# A minibinder against a nuclear transport factor 2 family protein

The target, a Bacteroidota protein of the nuclear transport factor 2 family, or possibly one domain of it: MTKTEIAKAFSNGEFELTFQYLADNVLWTVVGENYFDCKKAVMNNCEQVSSYFKSVTTNFKMTNMIADNNLVAVCGTAEFIRDDKKANFVSACDVYEFNGNNKLQTITSYCIQEKNRISE

The starting binder: MASRYFTVIIQEVEQASLDEKFERFEYVLRRIEEVIERLRSGGGSGEDRRVDEQQLRMLLRMAEKMAEIIEEALRQ

Structure prediction before any mutation:
């Protein structure tokens, strides 16, 4: 997979496609919330996220992607709908840094709740 | 955008009935207890302990936010 393919897959929750590309000492920071500072910790959080999203309908929309050298930024919005039809909206930007072995070395996620957006 | 797990959970708790807010809070507290049991038992690898420590940190932040949401709901 290319750097942009790996970044898109991770941002879209297709985590298993990306596990082979994680550096052993990868650092995933969700700014203001938490961090995961080894491959096993990142994979564990990915598994919890995947389990959670099996219970909801997800409408992901990528608004921008910027790639330069070893850096990829993926920006977008996501709508999450559970069976009770309440919508949750998030705006996000994920920044990916690849190391010299083409492995993900850092992942920095900025996530903002959109309280006033209503799904059409 | 699947990395938004924490934020989506908090949004759902904000929108939930008071009874559901308490149910979600109690669930998080049970998860915290489970992680503490694993940490107290010891014996895992350094990586296993890191995973549990980071899991505990996330759960504690969830619990803190849920308590704030419940407190706000009770004032109404």
């Amino acid at each position: 997979m290319t750097k942009t393919e790996i970044a898109k897959a991770f941002s879209n929750g297709e985590f298993e496609l990306t596990f082979q590309y994680l550096a052993d000492n990868v650092l995933w920071t969700v700014v203001g919330e938490n961090y995961f500072d080894c491959k096993k910790a990142v994979m564990n959080n990915c598994e919890q996220v995947s389990s959670y999203f099996k219970s909801v309908t997800t409408n992901f929309k990528m608004t921008n992607m910027i790639a330069d050298n070893n850096l990829v930024a993926v920006c977008g919005t996501a709508e999450f709908i559970r069976d009770d039809k309440k919508a949750n909206f998030v705006s996000a930007c994920d920044v990916y840094e690849f190391n010299g072995n083409n492995k993900l070395q850092t992942i920095t996620s900025y996530c903002i709740q959109e309280k006033n957006r209503i799904s059409e | 955008m699947a990395s938004r797990y924490f934020t989506v959970i908090i949004q759902e708790v904000e929108q939930a009935s008071l009874d559901e807010k308490f149910e979600r809070f109690e669930y998080v507290l049970r998860r915290i207890e489970e992680v503490i049991e694993r940490l107290r038992s010891g014996g895992g690898s350094g990586e296993d302990r890191r995973v549990d420590e980071q899991q505990l940190r996330m759960l504690l932040r969830m619990a803190e936010k849920m308590a704030e949401i419940i407190e706000e709901a009770l004032r109404q």

The site was a pocket with an adjoining rim. The binder's N-terminus and first helix lay among nonpolar target residues such as Y52, F53, F60, F80, V90 and A92, while its third helix ran along the rim, from target E33 to Q48. All structures and effects described here were predicted by models, and none was tested experimentally.

## The first helix and the pocket

The first mutant changed V to F at position 8, where the valine rested against target F80. Predicted binding was essentially unchanged, and the starting design remained the current lead. The ring also reached target Y52, F53, N88 and V90, but the wider contact brought no evident gain.

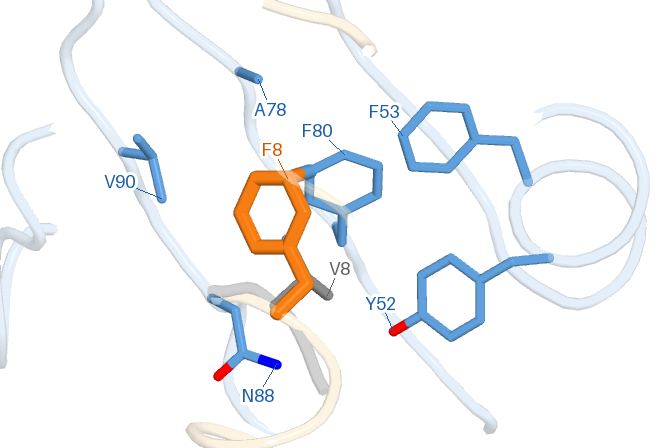
V to F at position 8 near target Y52, F53 and F80, with the old side chain gray, the new one orange and target residues blue. In every panel, a dashed line is a polar contact in that particular model; the discussion ignores those that don't recur across predictions.

Binder R4 touched target V90 and C111 and formed a salt bridge with D94. With R to W at position 4, the design ranked about the same, and the change was dropped. Tryptophan lost the bridge but added target F60, A78, F80 and A92, perhaps an even trade.

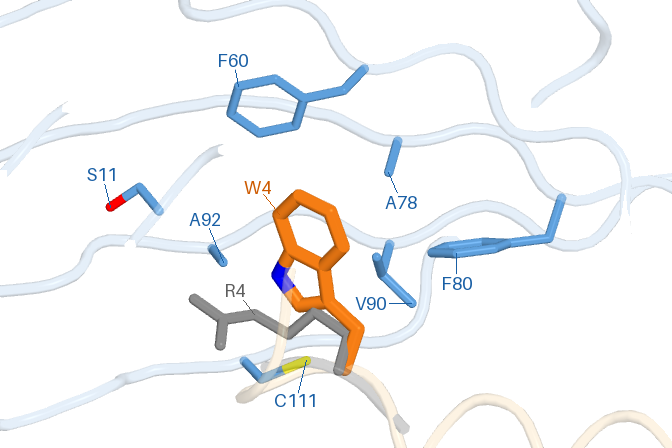
R to W at position 4, with target F60, A78, F80 and V90.

One mutant combined M to K at position 1, Q to A at 11 and R to H at 61. M1 had touched target F60 and A92, Q11 had met N88 and Q113, and R61 had hydrogen-bonded to the E33 backbone. Predicted binding improved, making this the current lead. K1 retained a backbone hydrogen bond to target S11 and lay against G13, F53 and T58, while A11 touched Q113 and H61 touched E33. No single change could be credited.

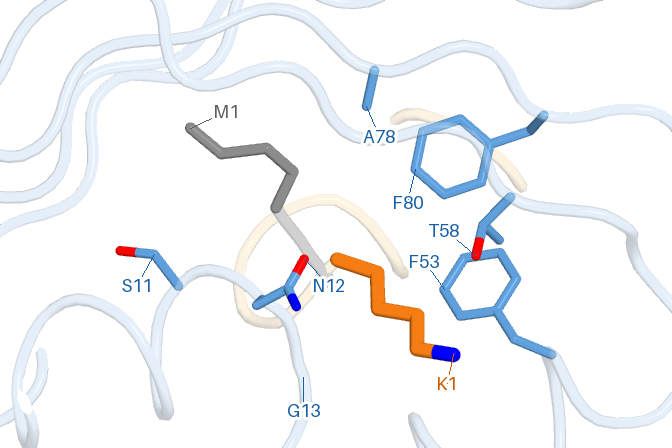
M to K at position 1, with target S11, G13, F53 and T58.

## The rim and the flanks of the pocket

In the third helix, D to N at position 48 came with R to K at 57 and M to R at 58. The old residues had, respectively, a salt bridge to target K40, a hydrogen bond and packing with Y35, and contact with N34. The modelled interaction got weaker. Although R58 added hydrogen bonds to target N45 and Q48, N48 and K57 kept only hydrogen bonds to their partners. The lost charge pairing and packing may have mattered more.

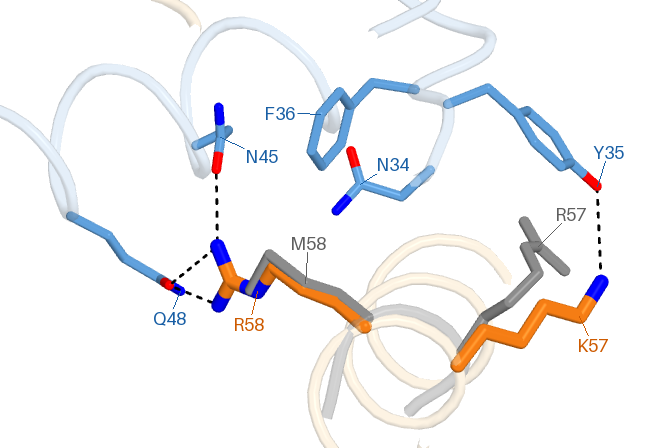
M to R at position 58 and R to K at 57, with target N34, Y35, N45 and Q48.

Binder A11 touched target Q113, E14 paired with K115, and Q15 hydrogen-bonded to N88. A mutant with A to G at position 11, E to I at 14 and Q to E at 15 ranked worse. Glycine only grazed the target, and the other two had no lasting contact. Lost polar contacts or glycine's poor helix propensity could have been responsible.

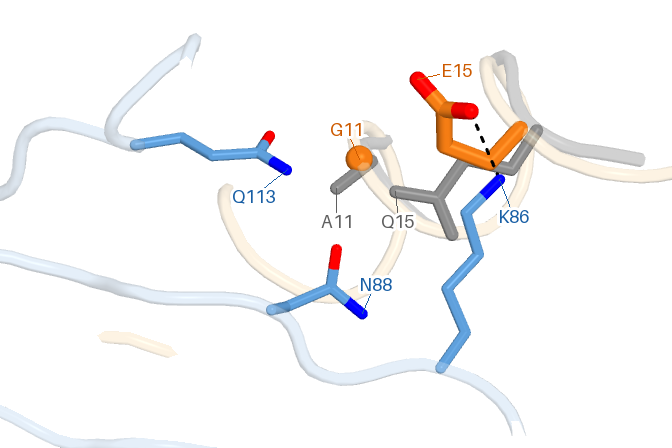
Q to E at position 15 and A to G at 11, with target K86, N88 and Q113.

Y to E at position 5 replaced a ring lying against target V49 and Y52. The predicted effect was negative, and the binder could no longer be placed reliably. A carboxylate was probably a poor substitute on this nonpolar patch.

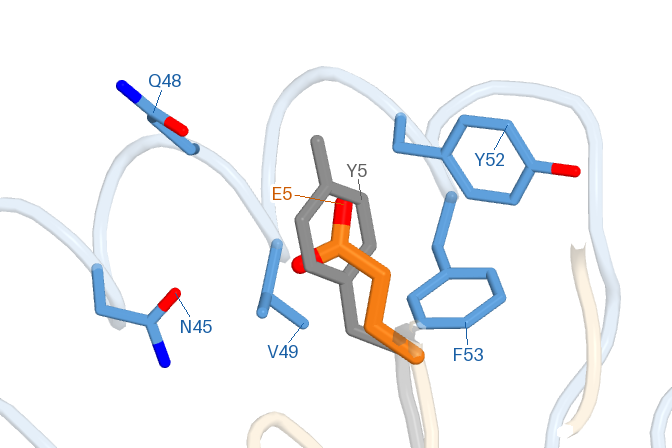
Y to E at position 5, with target Q48, V49 and Y52.

Binder V51 nestled against target K40, A41 and N44. After V to A at position 51, the design was predicted to bind worse. Alanine no longer reached N44, suggesting that valine's extra bulk helped seat the third helix.

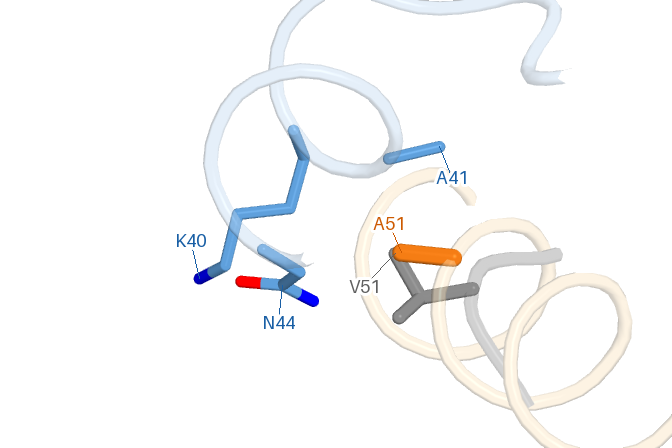
V to A at position 51, with target K40, A41 and N44.

Y to F at position 5, R to A at 57 and M to E at 58 altered the residues touching target V49 and Y52, Y35, and N34, respectively. Predicted binding was greatly reduced. The model found no dependable binding arrangement, so contacts could not explain the loss, and the tyrosine hydroxyl could not be singled out.

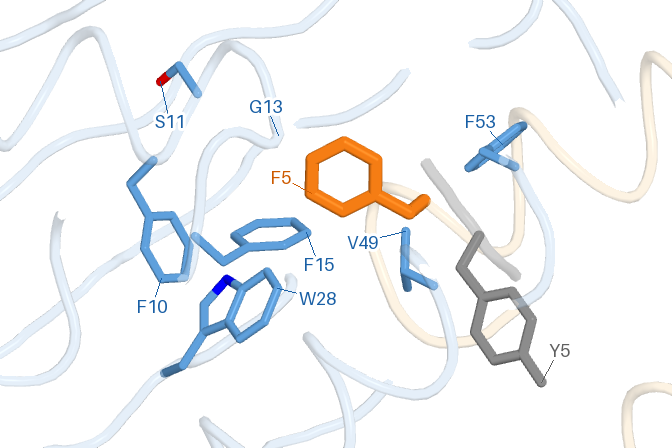
Y to F at position 5, with target F15, W28, V49 and F53.

## The pocket interior and its entrance

In the current lead, R4 touched target F80 and C111 and paired with D94. The mutant with R to M at position 4 ranked better and took over as lead. Methionine fitted among target F60, T77, A78, V90, A92 and C111. A flexible, uncharged chain probably avoided the cost of burying arginine while fitting more easily than rigid tryptophan.

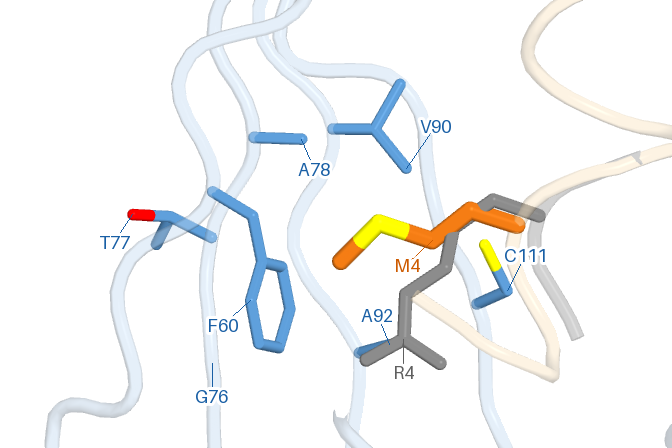
R to M at position 4, with target F60, A78, V90 and A92.

S to V at position 3 was joined by T to F at 7 and H to F at 61. S3 had hydrogen-bonded to target D94, T7 had hydrogen-bonded to E33 while touching V90, C111 and Q113, and H61 had rested on E33. The modelled interaction got much weaker, and the binder's placement became uncertain. Crowding at positions 3 and 7 was a plausible but untested cause.

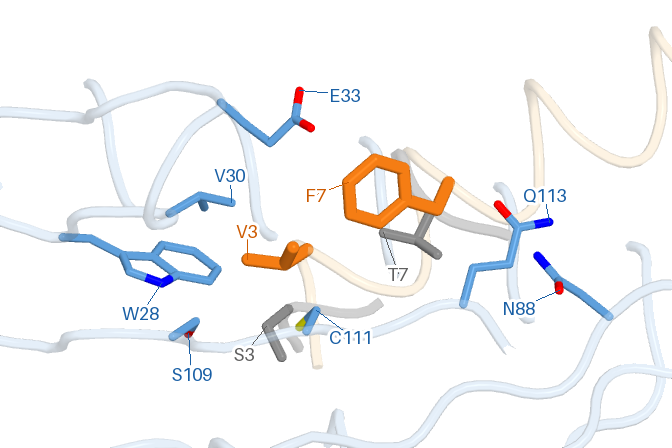
S to V at position 3 and T to F at 7, with target W28, V30, E33 and C111.

## Along the first helix

Binder V8 now touched target Y52, F53 and F80. V to A at position 8 left predicted binding about the same and was not adopted. Alanine still met Y52 and F80. Since phenylalanine had also been neutral, size seemed to matter little here.

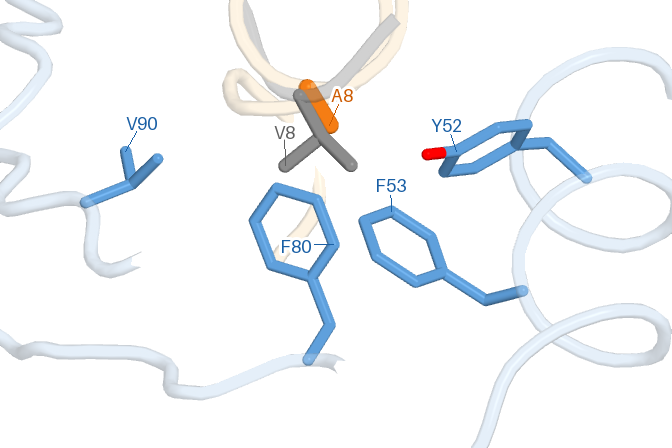
V to A at position 8, with target Y52, F53 and F80.

Q to N at position 15 shortened the amide that hydrogen-bonded to target N88. The predicted effect was neutral, and the lead stood. Asparagine only brushed N88, suggesting that the bond contributed little.

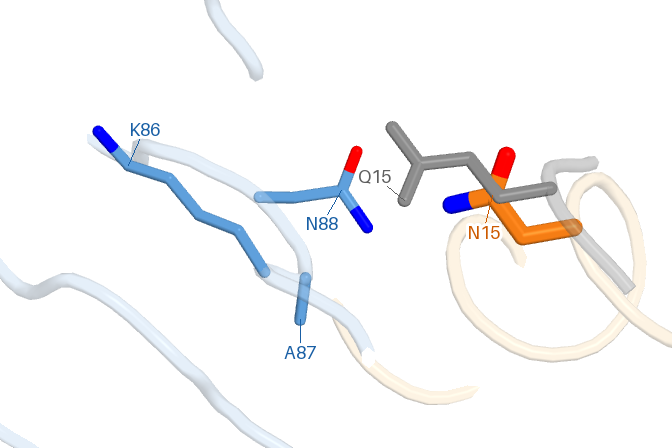
Q to N at position 15, with target K86, A87 and N88.

Binder I9 leaned on target Y52. With I to V at position 9, the design ranked no better or worse, so isoleucine stayed. Valine maintained the contact, apparently without needing the extra carbon.

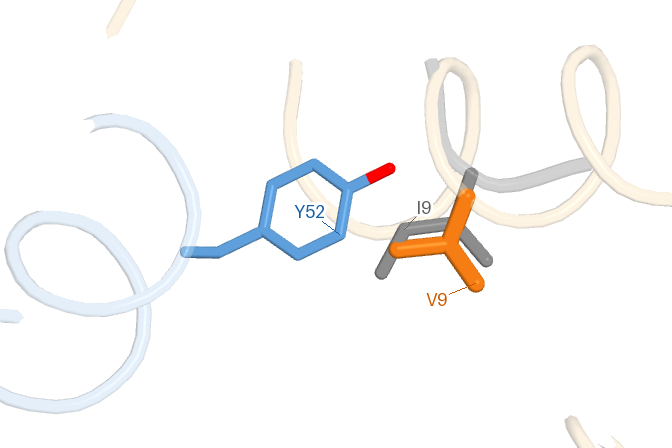
I to V at position 9, with target Y52.

E to Q at position 14 removed the charge paired with target K115. Predicted binding was little changed, and glutamate was retained. Glutamine found no stable partner, so the bridge seemed dispensable, as solvent-exposed ones often are.

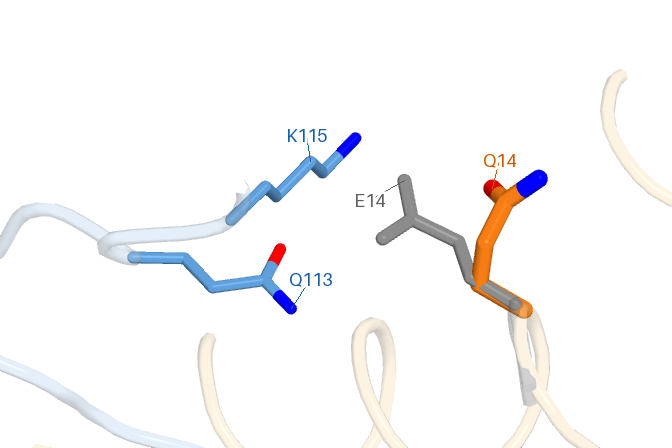
E to Q at position 14, with target Q113 and K115.

## Polar contacts around the pocket

Another mutant carried E to V at position 12, R to V at 57 and H to Y at 61. E12 had hydrogen-bonded to target Y52, while R57 and H61 had lain against Y35 and E33. It was predicted to bind worse. V12 touched target R82 instead, V57 lost contact, and Y61 added a hydrogen bond to the G32 backbone. That addition apparently did not offset the losses.

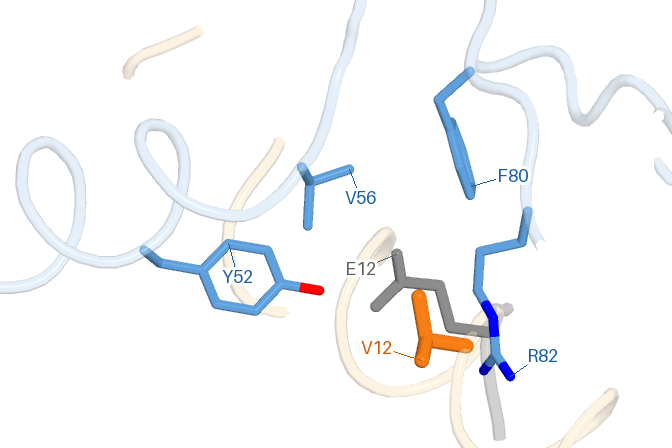
E to V at position 12, with target Y52, F80 and R82.

M to E at position 4 came with R to I at 24 and D to S at 48. M4 had filled the pocket, R24 had sat near the like charge of target R82, and D48 had paired with K40. The mutant ranked far worse. E4 touched only target V90, and the other two made no sustained contact. A charge in the nonpolar pocket was a likely cause, though the lost K40 bridge may have contributed.

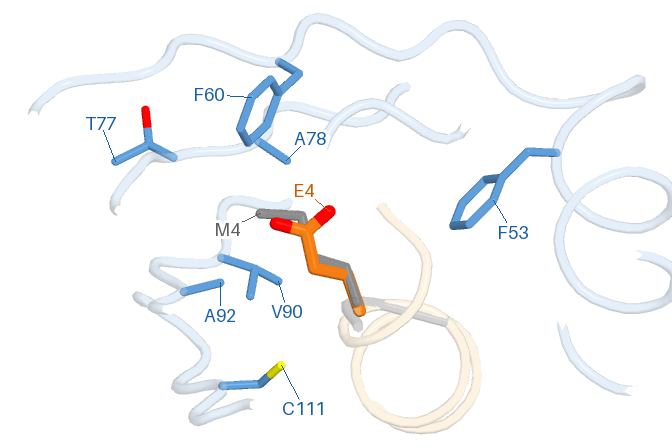
M to E at position 4, with target F60, A78, V90 and A92.

S to G at position 3 removed the hydroxyl that hydrogen-bonded to target D94. The modelled interaction got stronger, and this became the current lead. Glycine made only glancing contact with target W28, V30, E33, S109 and C111. Direct contacts did not explain the gain, but less crowding or a freer backbone may have helped the N-terminus settle.

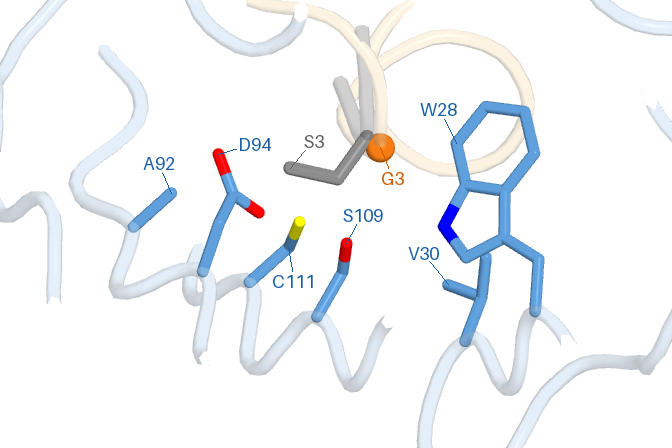
S to G at position 3, with target W28, V30, D94 and S109.

## The rim and an outer loop

V to A at position 8 and Q to N at 15 returned alongside Q to L at 54. V8 had touched target F53 and F80, Q15 had hydrogen-bonded to N88, and Q54 had lain against Y35 and F36 while hydrogen-bonding to D37. Predicted binding improved, and all three changes were carried forward. A8 met target Y52 and F80, N15 bonded to N88, and L54 kept only the aromatic contacts. Leucine may have suited those rings better, since the other changes had been neutral alone. Those tests used an earlier lead, however, so the attribution remained tentative.

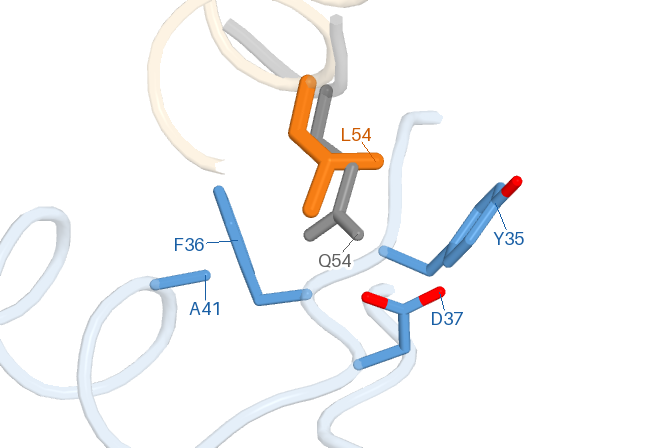
Q to L at position 54, with target Y35, F36 and D37.

S to D at position 17 altered a loop residue with no regular target contact. The predicted effect was negligible, and the change was not kept. Aspartate likewise stayed clear of the target, which probably explained the result.

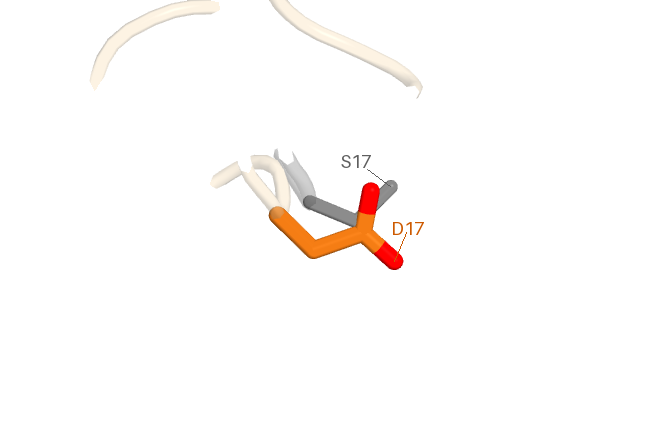
S to D at position 17, with no target residue close enough to be drawn.

## What the target favors

The best design differed from the start by K1, G3, M4, A8, A11, N15, L54 and H61. It ranked far better, with a confidently predicted interface.

Its sequence: KAGMYFTAIIAEVENASLDEKFERFEYVLRRIEEVIERLRSGGGSGEDRRVDELQLRMLLHMAEKMAEIIEEALRQ

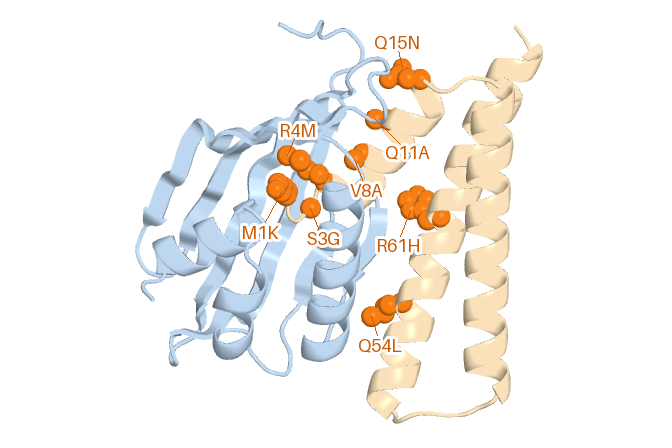
The whole final complex, with the target pale blue, the binder pale orange and side chains that differ from the start as orange spheres.

The predictions favored an N-terminus held by backbone hydrogen bonds to target S11, glycine at binder position 3, and flexible, nonpolar methionine at position 4 to fill the pocket. They also favored keeping the ring of binder Y5 against target V49 and Y52, and the bulk of binder V51 against target K40, A41 and N44.

Support from combined changes was less direct. It pointed to small, polar T7 beside target E33, E12 near target Y52 and R82, L54 and R57 against target Y35, and acidic D48 opposite target K40. Binder positions 8, 9, 14, 15 and 17 tolerated the single substitutions tried. The predictions argued against glutamate at position 5 and a smaller residue at 51 and, more tentatively, against an acid at 4 or added bulk at 3 and 7.